Researcher: A leucine on the target's edge strand offers a binder both its backbone and its side chain. It belongs to a PilZ domain-containing protein from Leptospira: MAPIQEKRKHVRVKPLENEPVEIHLMGTSLLDVLYASDISLGGVGIVAPNHFDEWDMNETVEILVALPGDLADFLAKGVIKQIGKKSKELGVYGVQFTAIGPKGKQDLQVYVNRMVRQGRVLN

The starting minibinder has 86 residues: GLKSLDKEALQKKLLPEFKLVDVRVEGPMVYVDAVYEGKNEIHVAFNTDTNRFYIKLGPGAVIPPSDIVPFAKGIYKFVKKEEALQ

A model of the two together, with the target as the first chain:
Amino acid sequence: MAPIQEKRKHVRVKPLENEPVEIHLMGTSLLDVLYASDISLGGVGIVAPNHFDEWDMNETVEILVALPGDLADFLAKGVIKQIGKKSKELGVYGVQFTAIGPKGKQDLQVYVNRMVRQGRVLN
Amino acid sequence: GLKSLDKEALQKKLLPEFKLVDVRVEGPMVYVDAVYEGKNEIHVAFNTDTNRFYIKLGPGAVIPPSDIVPFAKGIYKFVKKEEALQ
Repeated sequence: MAPIQEKRKHVRVKPLENEPVEIHLMGTSLLDVLYASDISLGGVGIVAPNHFDEWDMNETVEILVALPGDLADFLAKGVIKQIGKKSKELGVYGVQFTAIGPKGKQDLQVYVNRMVRQGRVLN
Repeated sequence: GLKSLDKEALQKKLLPEFKLVDVRVEGPMVYVDAVYEGKNEIHVAFNTDTNRFYIKLGPGAVIPPSDIVPFAKGIYKFVKKEEALQ
């Protein structure tokens, strides 16, 4: 646990199925509307169909994160750091945030804290 | 599925910097042409089956990505609402 916690600087949480976190992911000429598998102050895991192979490792992206409930959408910049499979039909894209505005970071922290209180922490 | 979209209704849902020139529906595709801040052209093709936007800027157009993403979100939300109603 300790070595893993030292390598992961931010708690990752899993959105509730009935309160999804919607992600708008934009590169140079494409923008996809997707959903988060998990999110933290440091990044987001994004679920996409396996035909979404037009995104590359280390690609820089603009991201709009639509948090559920009373929290505002926020913009962030990020880099794709991981591409993996979730199932036969779905993949997961790990995006590391490189910039979040202070209001967005505040709202994201509130959201993460709520999910932690609801037991939605990923190991 | 989606048959048509009301351009004026969509315009009200978008950032005021974008002025819609044309909105067309062709099968699963929604095409939106707009002008940002008076002269910067943007052309969007939205595939309603895949939720993917294809974005092309006109020659010499400069539009901040931080405005393009909310523009696309406005189109997305409007189209998905209209799909549910039609």

How do they meet?

Modeller: The binder's fourth strand pairs with the target strand carrying that leucine, Leu31, while its second helix lies across the target's sheet. All structures and outcomes here are predicted, with no binding measured.

Researcher: Is the p.Phe53Trp variant a poorer binder than the starting design?

Modeller: Yes, a far poorer one, as predicted. On the binder's pairing strand, Phe53 shares backbone hydrogen bonding with target Leu31 and rests against it. Tryptophan yields no reliable complex, perhaps because its larger ring does not fit.

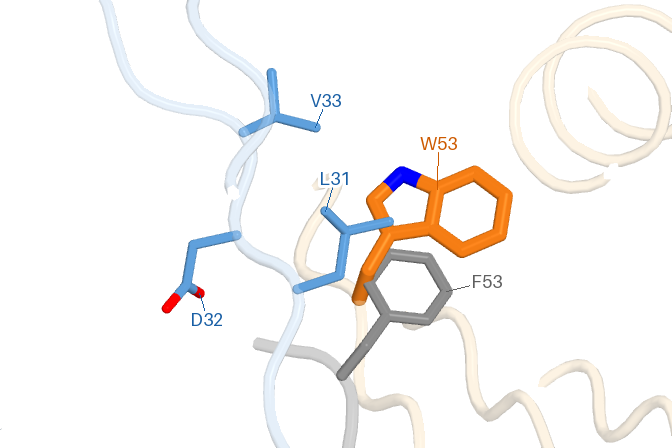
The p.Phe53Trp site, with the old side chain gray, the new one orange, and target Leu31, Asp32 and Val33 blue. In every panel, a dashed line is a polar contact in that particular model; the description keeps to bonds found in a majority of the models.

Researcher: Is it true that p.Phe53Tyr would leave binding unaffected?

Modeller: No, predicted binding drops. Tyrosine keeps the contacts with target Leu31 and reaches Val33, while binder Tyr76 gains a hydrogen bond to target Glu22. These contacts do not explain the loss, though partly burying a hydroxyl may be costly.

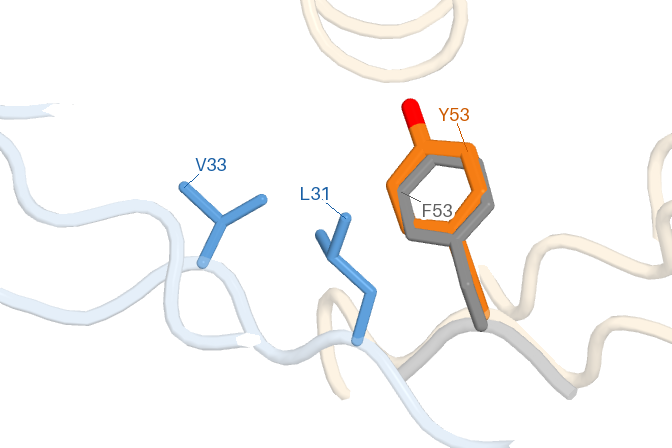
The p.Phe53Tyr site beside target Leu31 and Val33.

Researcher: Would p.Arg52Ile help or hurt the interaction?

Modeller: Hurt, and badly, in the model. Binder Arg52, also on the pairing strand, lies against target Leu30 and forms salt bridges with Asp32 and Glu54. The variant cannot be placed with confidence, plausibly because isoleucine offers those acids no partner.

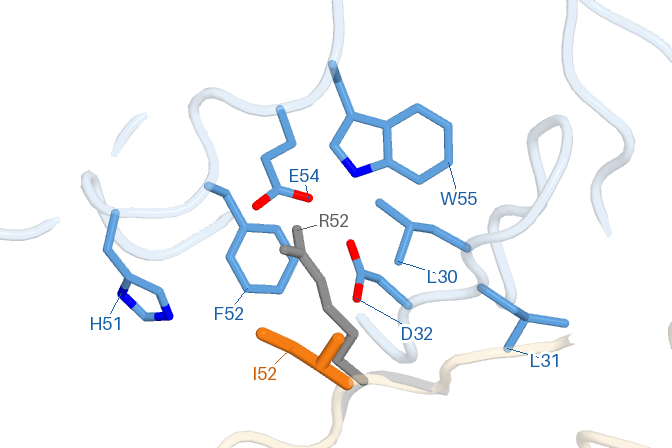
The p.Arg52Ile variant laid onto the earlier pose, near target Leu30, Asp32 and Glu54.

Researcher: I'm curious whether p.Ile55Ser with p.Lys73Arg leaves the target bound more firmly.

Modeller: No, far less firmly, by prediction, and with no dependable pose. Binder Ile55 touches target Met26 and pairs with the Ser29 backbone. On the binder's helix, Lys73 meets target His24 and Leu64 and forms a salt bridge with Asp73. Serine removes nonpolar surface and arginine reshapes the charged group, so either could be responsible.

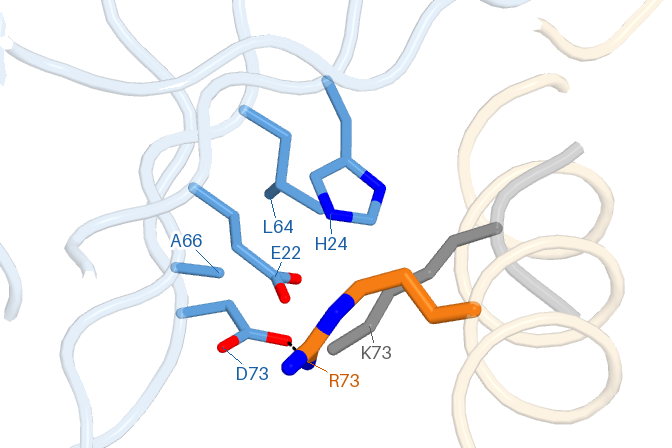
The p.Lys73Arg site near target His24, Leu64 and Asp73.

Researcher: Is binding enhanced by p.Pro65Arg?

Modeller: Yes, predicted binding is enhanced, and this becomes the running best. Pro65, on the binder's helix, contacts target Met26 and Glu62. Arginine keeps both and extends to target Gly27, hydrogen bonding to its backbone, which may account for the gain.

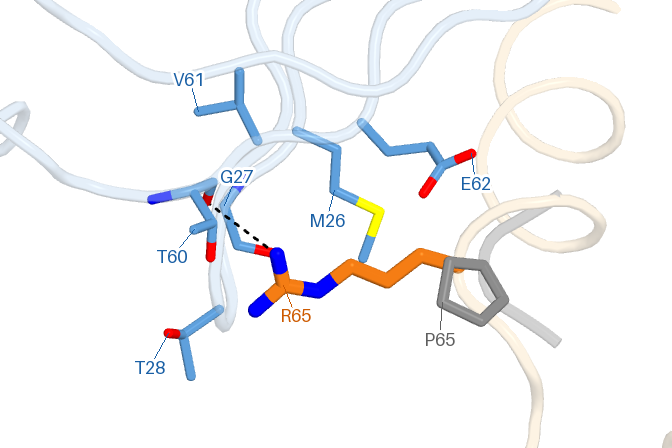
The p.Pro65Arg site with target Met26, Gly27 and Glu62.

Researcher: If we add p.Arg52Glu and p.Phe53Ile, do we lose affinity?

Modeller: Yes, expected affinity falls steeply, and no trustworthy complex emerges. Glutamate puts a negative charge where binder Arg52 pairs with target Asp32, while isoleucine removes the ring against target Leu31. Repulsion and poorer packing are both plausible, but this step cannot separate them.

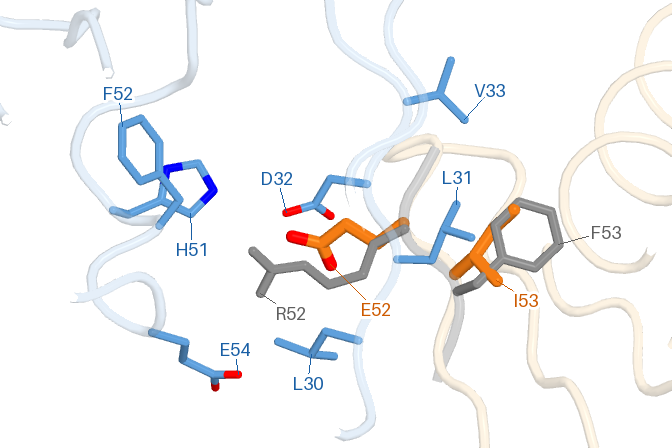
The p.Arg52Glu and p.Phe53Ile variant laid onto the earlier pose, near target Leu31, Asp32 and Glu54.

Researcher: Is the variant with p.Thr50Ile and p.Arg65Asn a poorer binder than the running best?

Modeller: No, it is predicted to be better, and both mutations carry forward. In a binder loop, Thr50 has no lasting target contact, whereas isoleucine grazes target His51 and Phe52. Binder Asn65 gives up target Gly27 but keeps Met26 and Glu62. Extra nonpolar contact may help, though neither mutation can be credited alone.

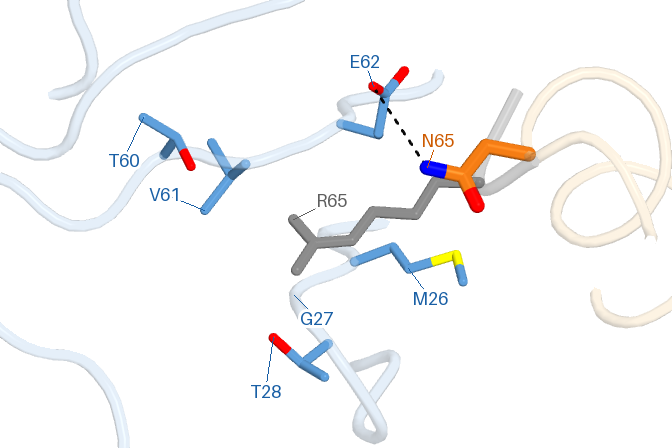
The p.Arg65Asn site with target Met26, Gly27 and Glu62.

Researcher: Is it true that p.Arg52Glu with p.Ser66Asn would leave binding unaffected?

Modeller: No, computed binding drops sharply, leaving the pose uncertain. Ser66, on the binder's helix, only brushes target Leu75, whereas binder Arg52 bridges to target Asp32 and Glu54. Charge reversal is the likelier cause, although it again comes with another mutation.

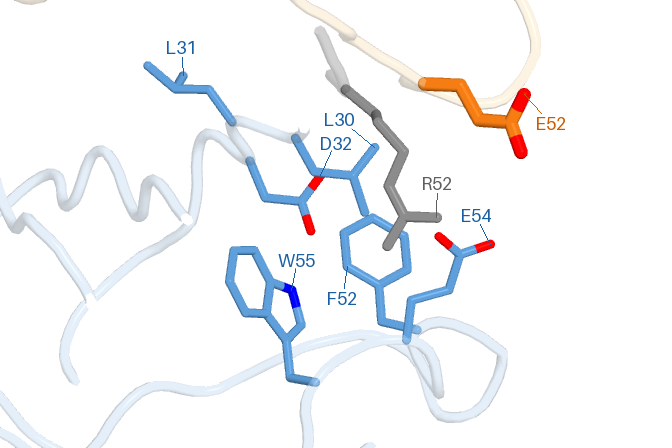
The p.Arg52Glu mutation laid onto the earlier pose, near target Leu30, Asp32 and Glu54.

Researcher: Would p.Phe53Met with p.Asn65Asp help or hurt?

Modeller: Hurt greatly, according to the prediction, which finds no convincing arrangement. Flexible methionine replaces the flat ring against target Leu31, and aspartate brings a negative charge to where binder Asn65 meets target Met26 and Glu62. Looser packing, repulsion from that glutamate, or both could be at work.

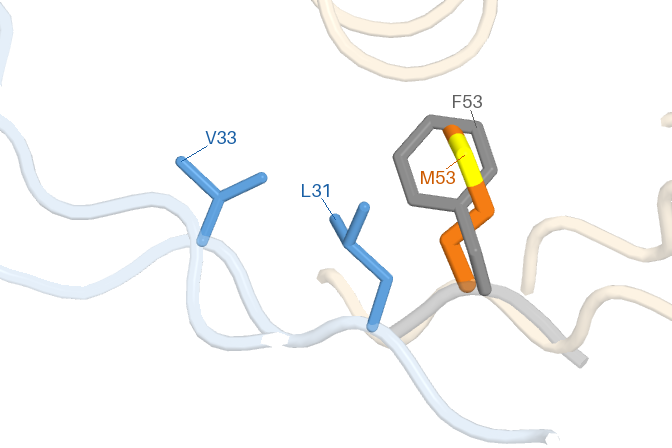
The p.Phe53Met mutation laid onto the earlier pose, beside target Leu31 and Val33.

Researcher: Does p.Asn65Trp leave the target bound more firmly than the running best does?

Modeller: No, much less firmly in the model, with no reliable placement. Proline, arginine and asparagine all fit against target Met26 and Glu62 here, so the trouble may be tryptophan's broad, rigid ring.

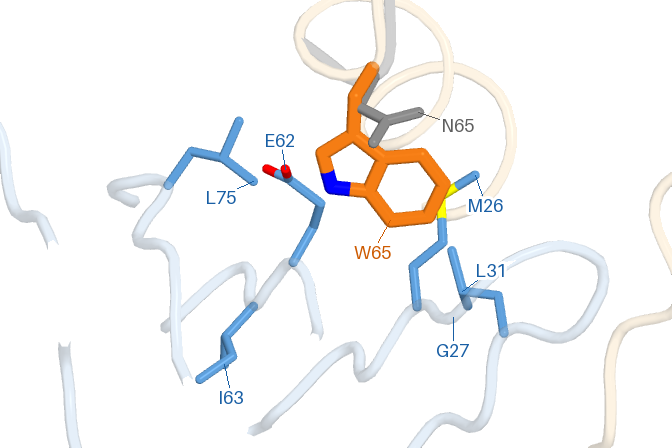
The p.Asn65Trp variant laid onto the earlier pose, near target Met26, Gly27 and Glu62.

Researcher: Is binding enhanced by p.Arg52His with p.Tyr54Thr?

Modeller: No, modelled binding is diminished, and the binder shifts. Its His52 hydrogen bonds to target Asp32 and touches Leu34, without arginine's salt bridges. On the same binder strand, Tyr54 rests on target Leu30, which threonine only skims.

The strand pairing slips too: binder Phe53 leaves target Leu31 and replaces binder Asn51 as the backbone partner of target Val33. Binder Ile50 and Asn51 now meet target Leu90 and Tyr35, respectively. One or both original side chains may help keep the strands aligned.

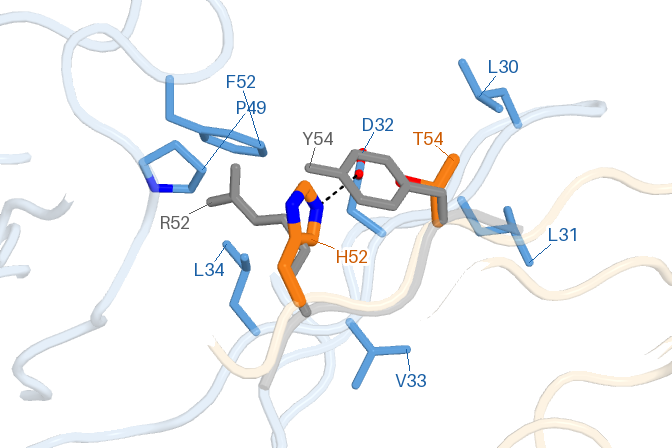
The p.Arg52His and p.Tyr54Thr sites, with the old binder laid onto the new pose, near target Leu30, Asp32 and Leu34.

Researcher: If we make p.Val69Thr, do we lose affinity?

Modeller: Yes, predicted affinity falls. From the binder's helix, Val69 sits among target Met26, Leu31, Leu64 and Leu75. Threonine is similar in size but loses Leu31 and Leu75, suggesting that its hydroxyl suits this hydrophobic patch poorly.

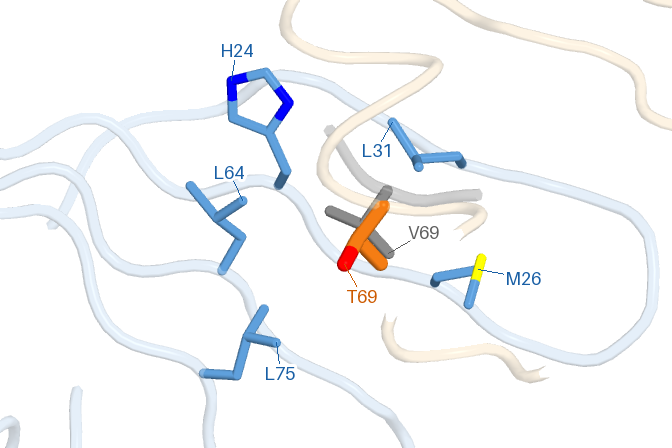
The p.Val69Thr site among target Met26, Leu31, Leu64 and Leu75.

Researcher: Is the variant with p.Asn51Tyr and p.Tyr76Lys a poorer binder?

Modeller: Yes, far poorer by prediction, with its position unresolved. Binder Asn51 pairs with the backbone of target Val33, and Tyr76, on the binder's helix, covers target His24 and Val33. Added bulk on the strand might interfere, as might replacing that ring with a charge.

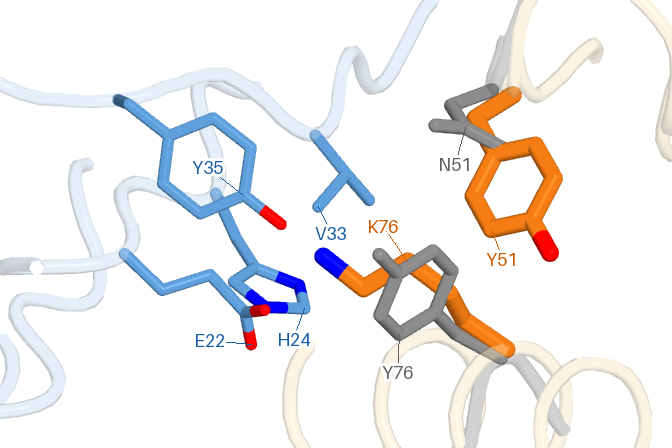
The p.Tyr76Lys and p.Asn51Tyr variant laid onto the earlier pose, near target His24, Val33 and Tyr35.

Researcher: Is it true that p.Val69Met with p.Tyr76Phe would leave binding unaffected?

Modeller: No, computed binding rises, and both join the running best. Binder Met69 keeps valine's partners and adds target His24, Glu62 and Ile63. Binder Phe76 keeps target Val33 and trades His24 for Glu22, while binder Ala72 loses touch with target Leu31. Methionine may fill the patch more completely, but its share of the gain is not isolated.

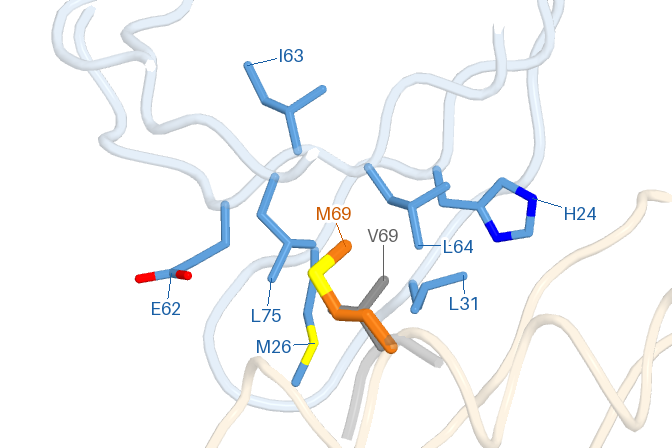
The p.Val69Met site among target His24, Met26, Leu31, Glu62, Ile63, Leu64 and Leu75.

Researcher: Would p.Ile55Leu with p.Phe76Tyr help or hurt?

Modeller: Neither, really, in the prediction, so the running best stays. Binder Leu55 keeps the backbone bond to target Ser29 but loses isoleucine's contact with Leu31. Binder Tyr76 retains target Glu22 and Val33 and adds a hydrogen bond to Tyr35. These conservative changes may each be neutral, or may cancel.

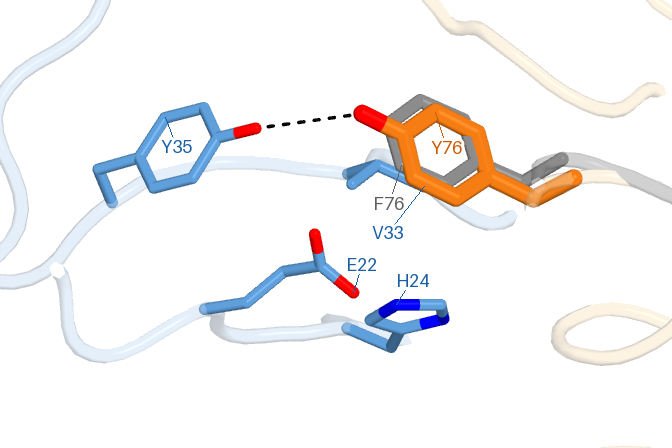
The p.Phe76Tyr site with target Glu22, Val33 and Tyr35.

Researcher: I wonder whether p.Tyr54Leu with p.Asn65Arg leaves the target bound more firmly.

Modeller: No, about as firmly in the model, and neither is kept. Binder Leu54 touches target Ser29 instead of Leu30. Binder Arg65 keeps target Glu62, exchanges Met26 for Thr28, and hydrogen bonds to the backbone of Gly27 and Thr28. Added hydrogen bonds need not bring a net gain.

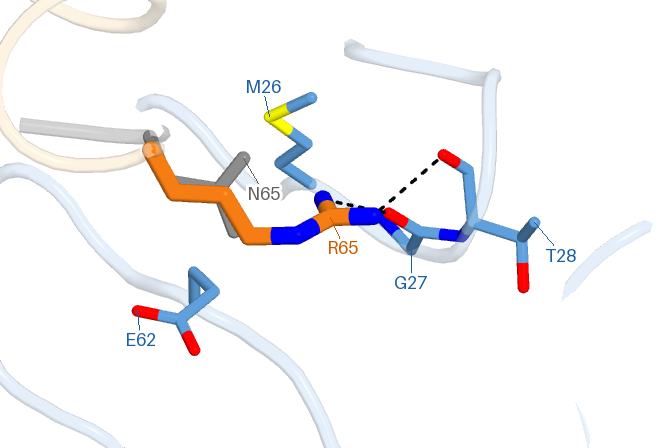
The p.Asn65Arg site with target Met26, Gly27, Thr28 and Glu62.

Researcher: Is binding enhanced by p.Lys73Gly?

Modeller: No, predicted binding is diminished. Binder Lys73 lies along target His24 and Leu64 and pairs with target Asp73, whereas glycine scarcely reaches His24. Binder Phe53 also loses target Val33, and new contacts elsewhere, including a hydrogen bond from binder Asn65 to target Glu62, apparently do not compensate. Glycine may loosen the helix as well.

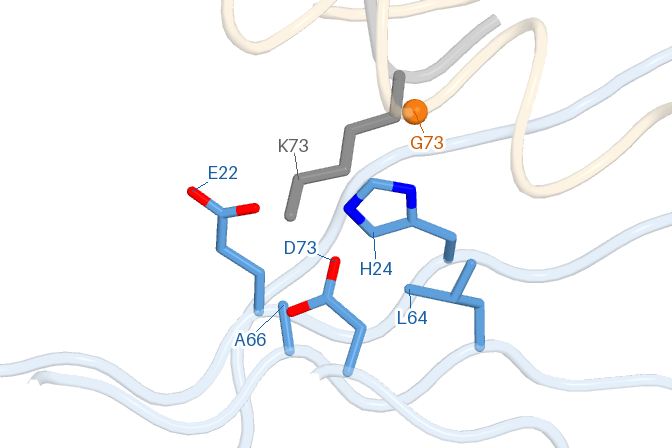
The p.Lys73Gly site near target His24, Leu64 and Asp73.

Researcher: Which design is best overall?

Modeller: The one carrying p.Thr50Ile, p.Pro65Asn, p.Val69Met and p.Tyr76Phe. It has a confidently modelled interface and is predicted to bind far better than the start: GLKSLDKEALQKKLLPEFKLVDVRVEGPMVYVDAVYEGKNEIHVAFNTDINRFYIKLGPGAVIPNSDIMPFAKGIFKFVKKEEALQ

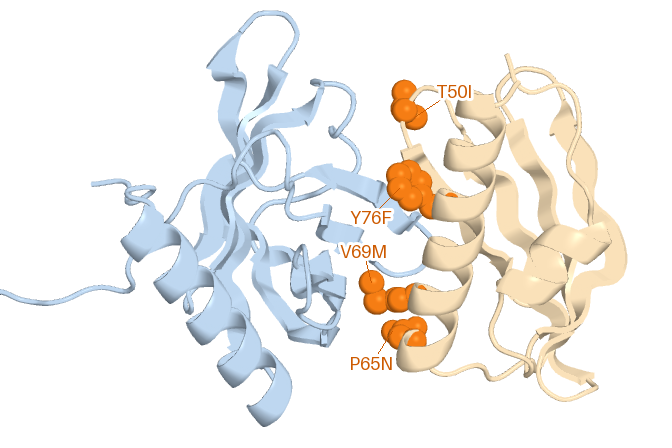
The final complex, with the target pale blue, the binder pale orange, and side chains that differ from the start as orange spheres.

Researcher: What does this target want from a binder?

Modeller: The predictions favor a strand whose positions 51, 53 and 55 pair with the backbone of target Val33, Leu31 and Ser29. On it, they favor arginine at 52, facing target Asp32 and Glu54, and phenylalanine at 53, where tyrosine and especially tryptophan do worse. Sizeable hydrophobic side chains appear to suit binder positions 50, 54 and 55, though that evidence comes from paired mutations.

On the binder's helix, they favor a nonpolar residue at 69 for the patch around target Met26, Leu31 and Leu64, with methionine in the best design. Lysine at 73 and an aromatic ring at 76 extend the contact, while Lys77, never varied, pairs with target Glu22. Binder position 65 accommodates asparagine or arginine.

The predictions disfavor losing the arginine at 52, and disfavor tryptophan at 65, threonine at 69 and glycine at 73. Acidic side chains at 52 or 65, facing the target's own acids, also look best avoided, although neither appears on its own.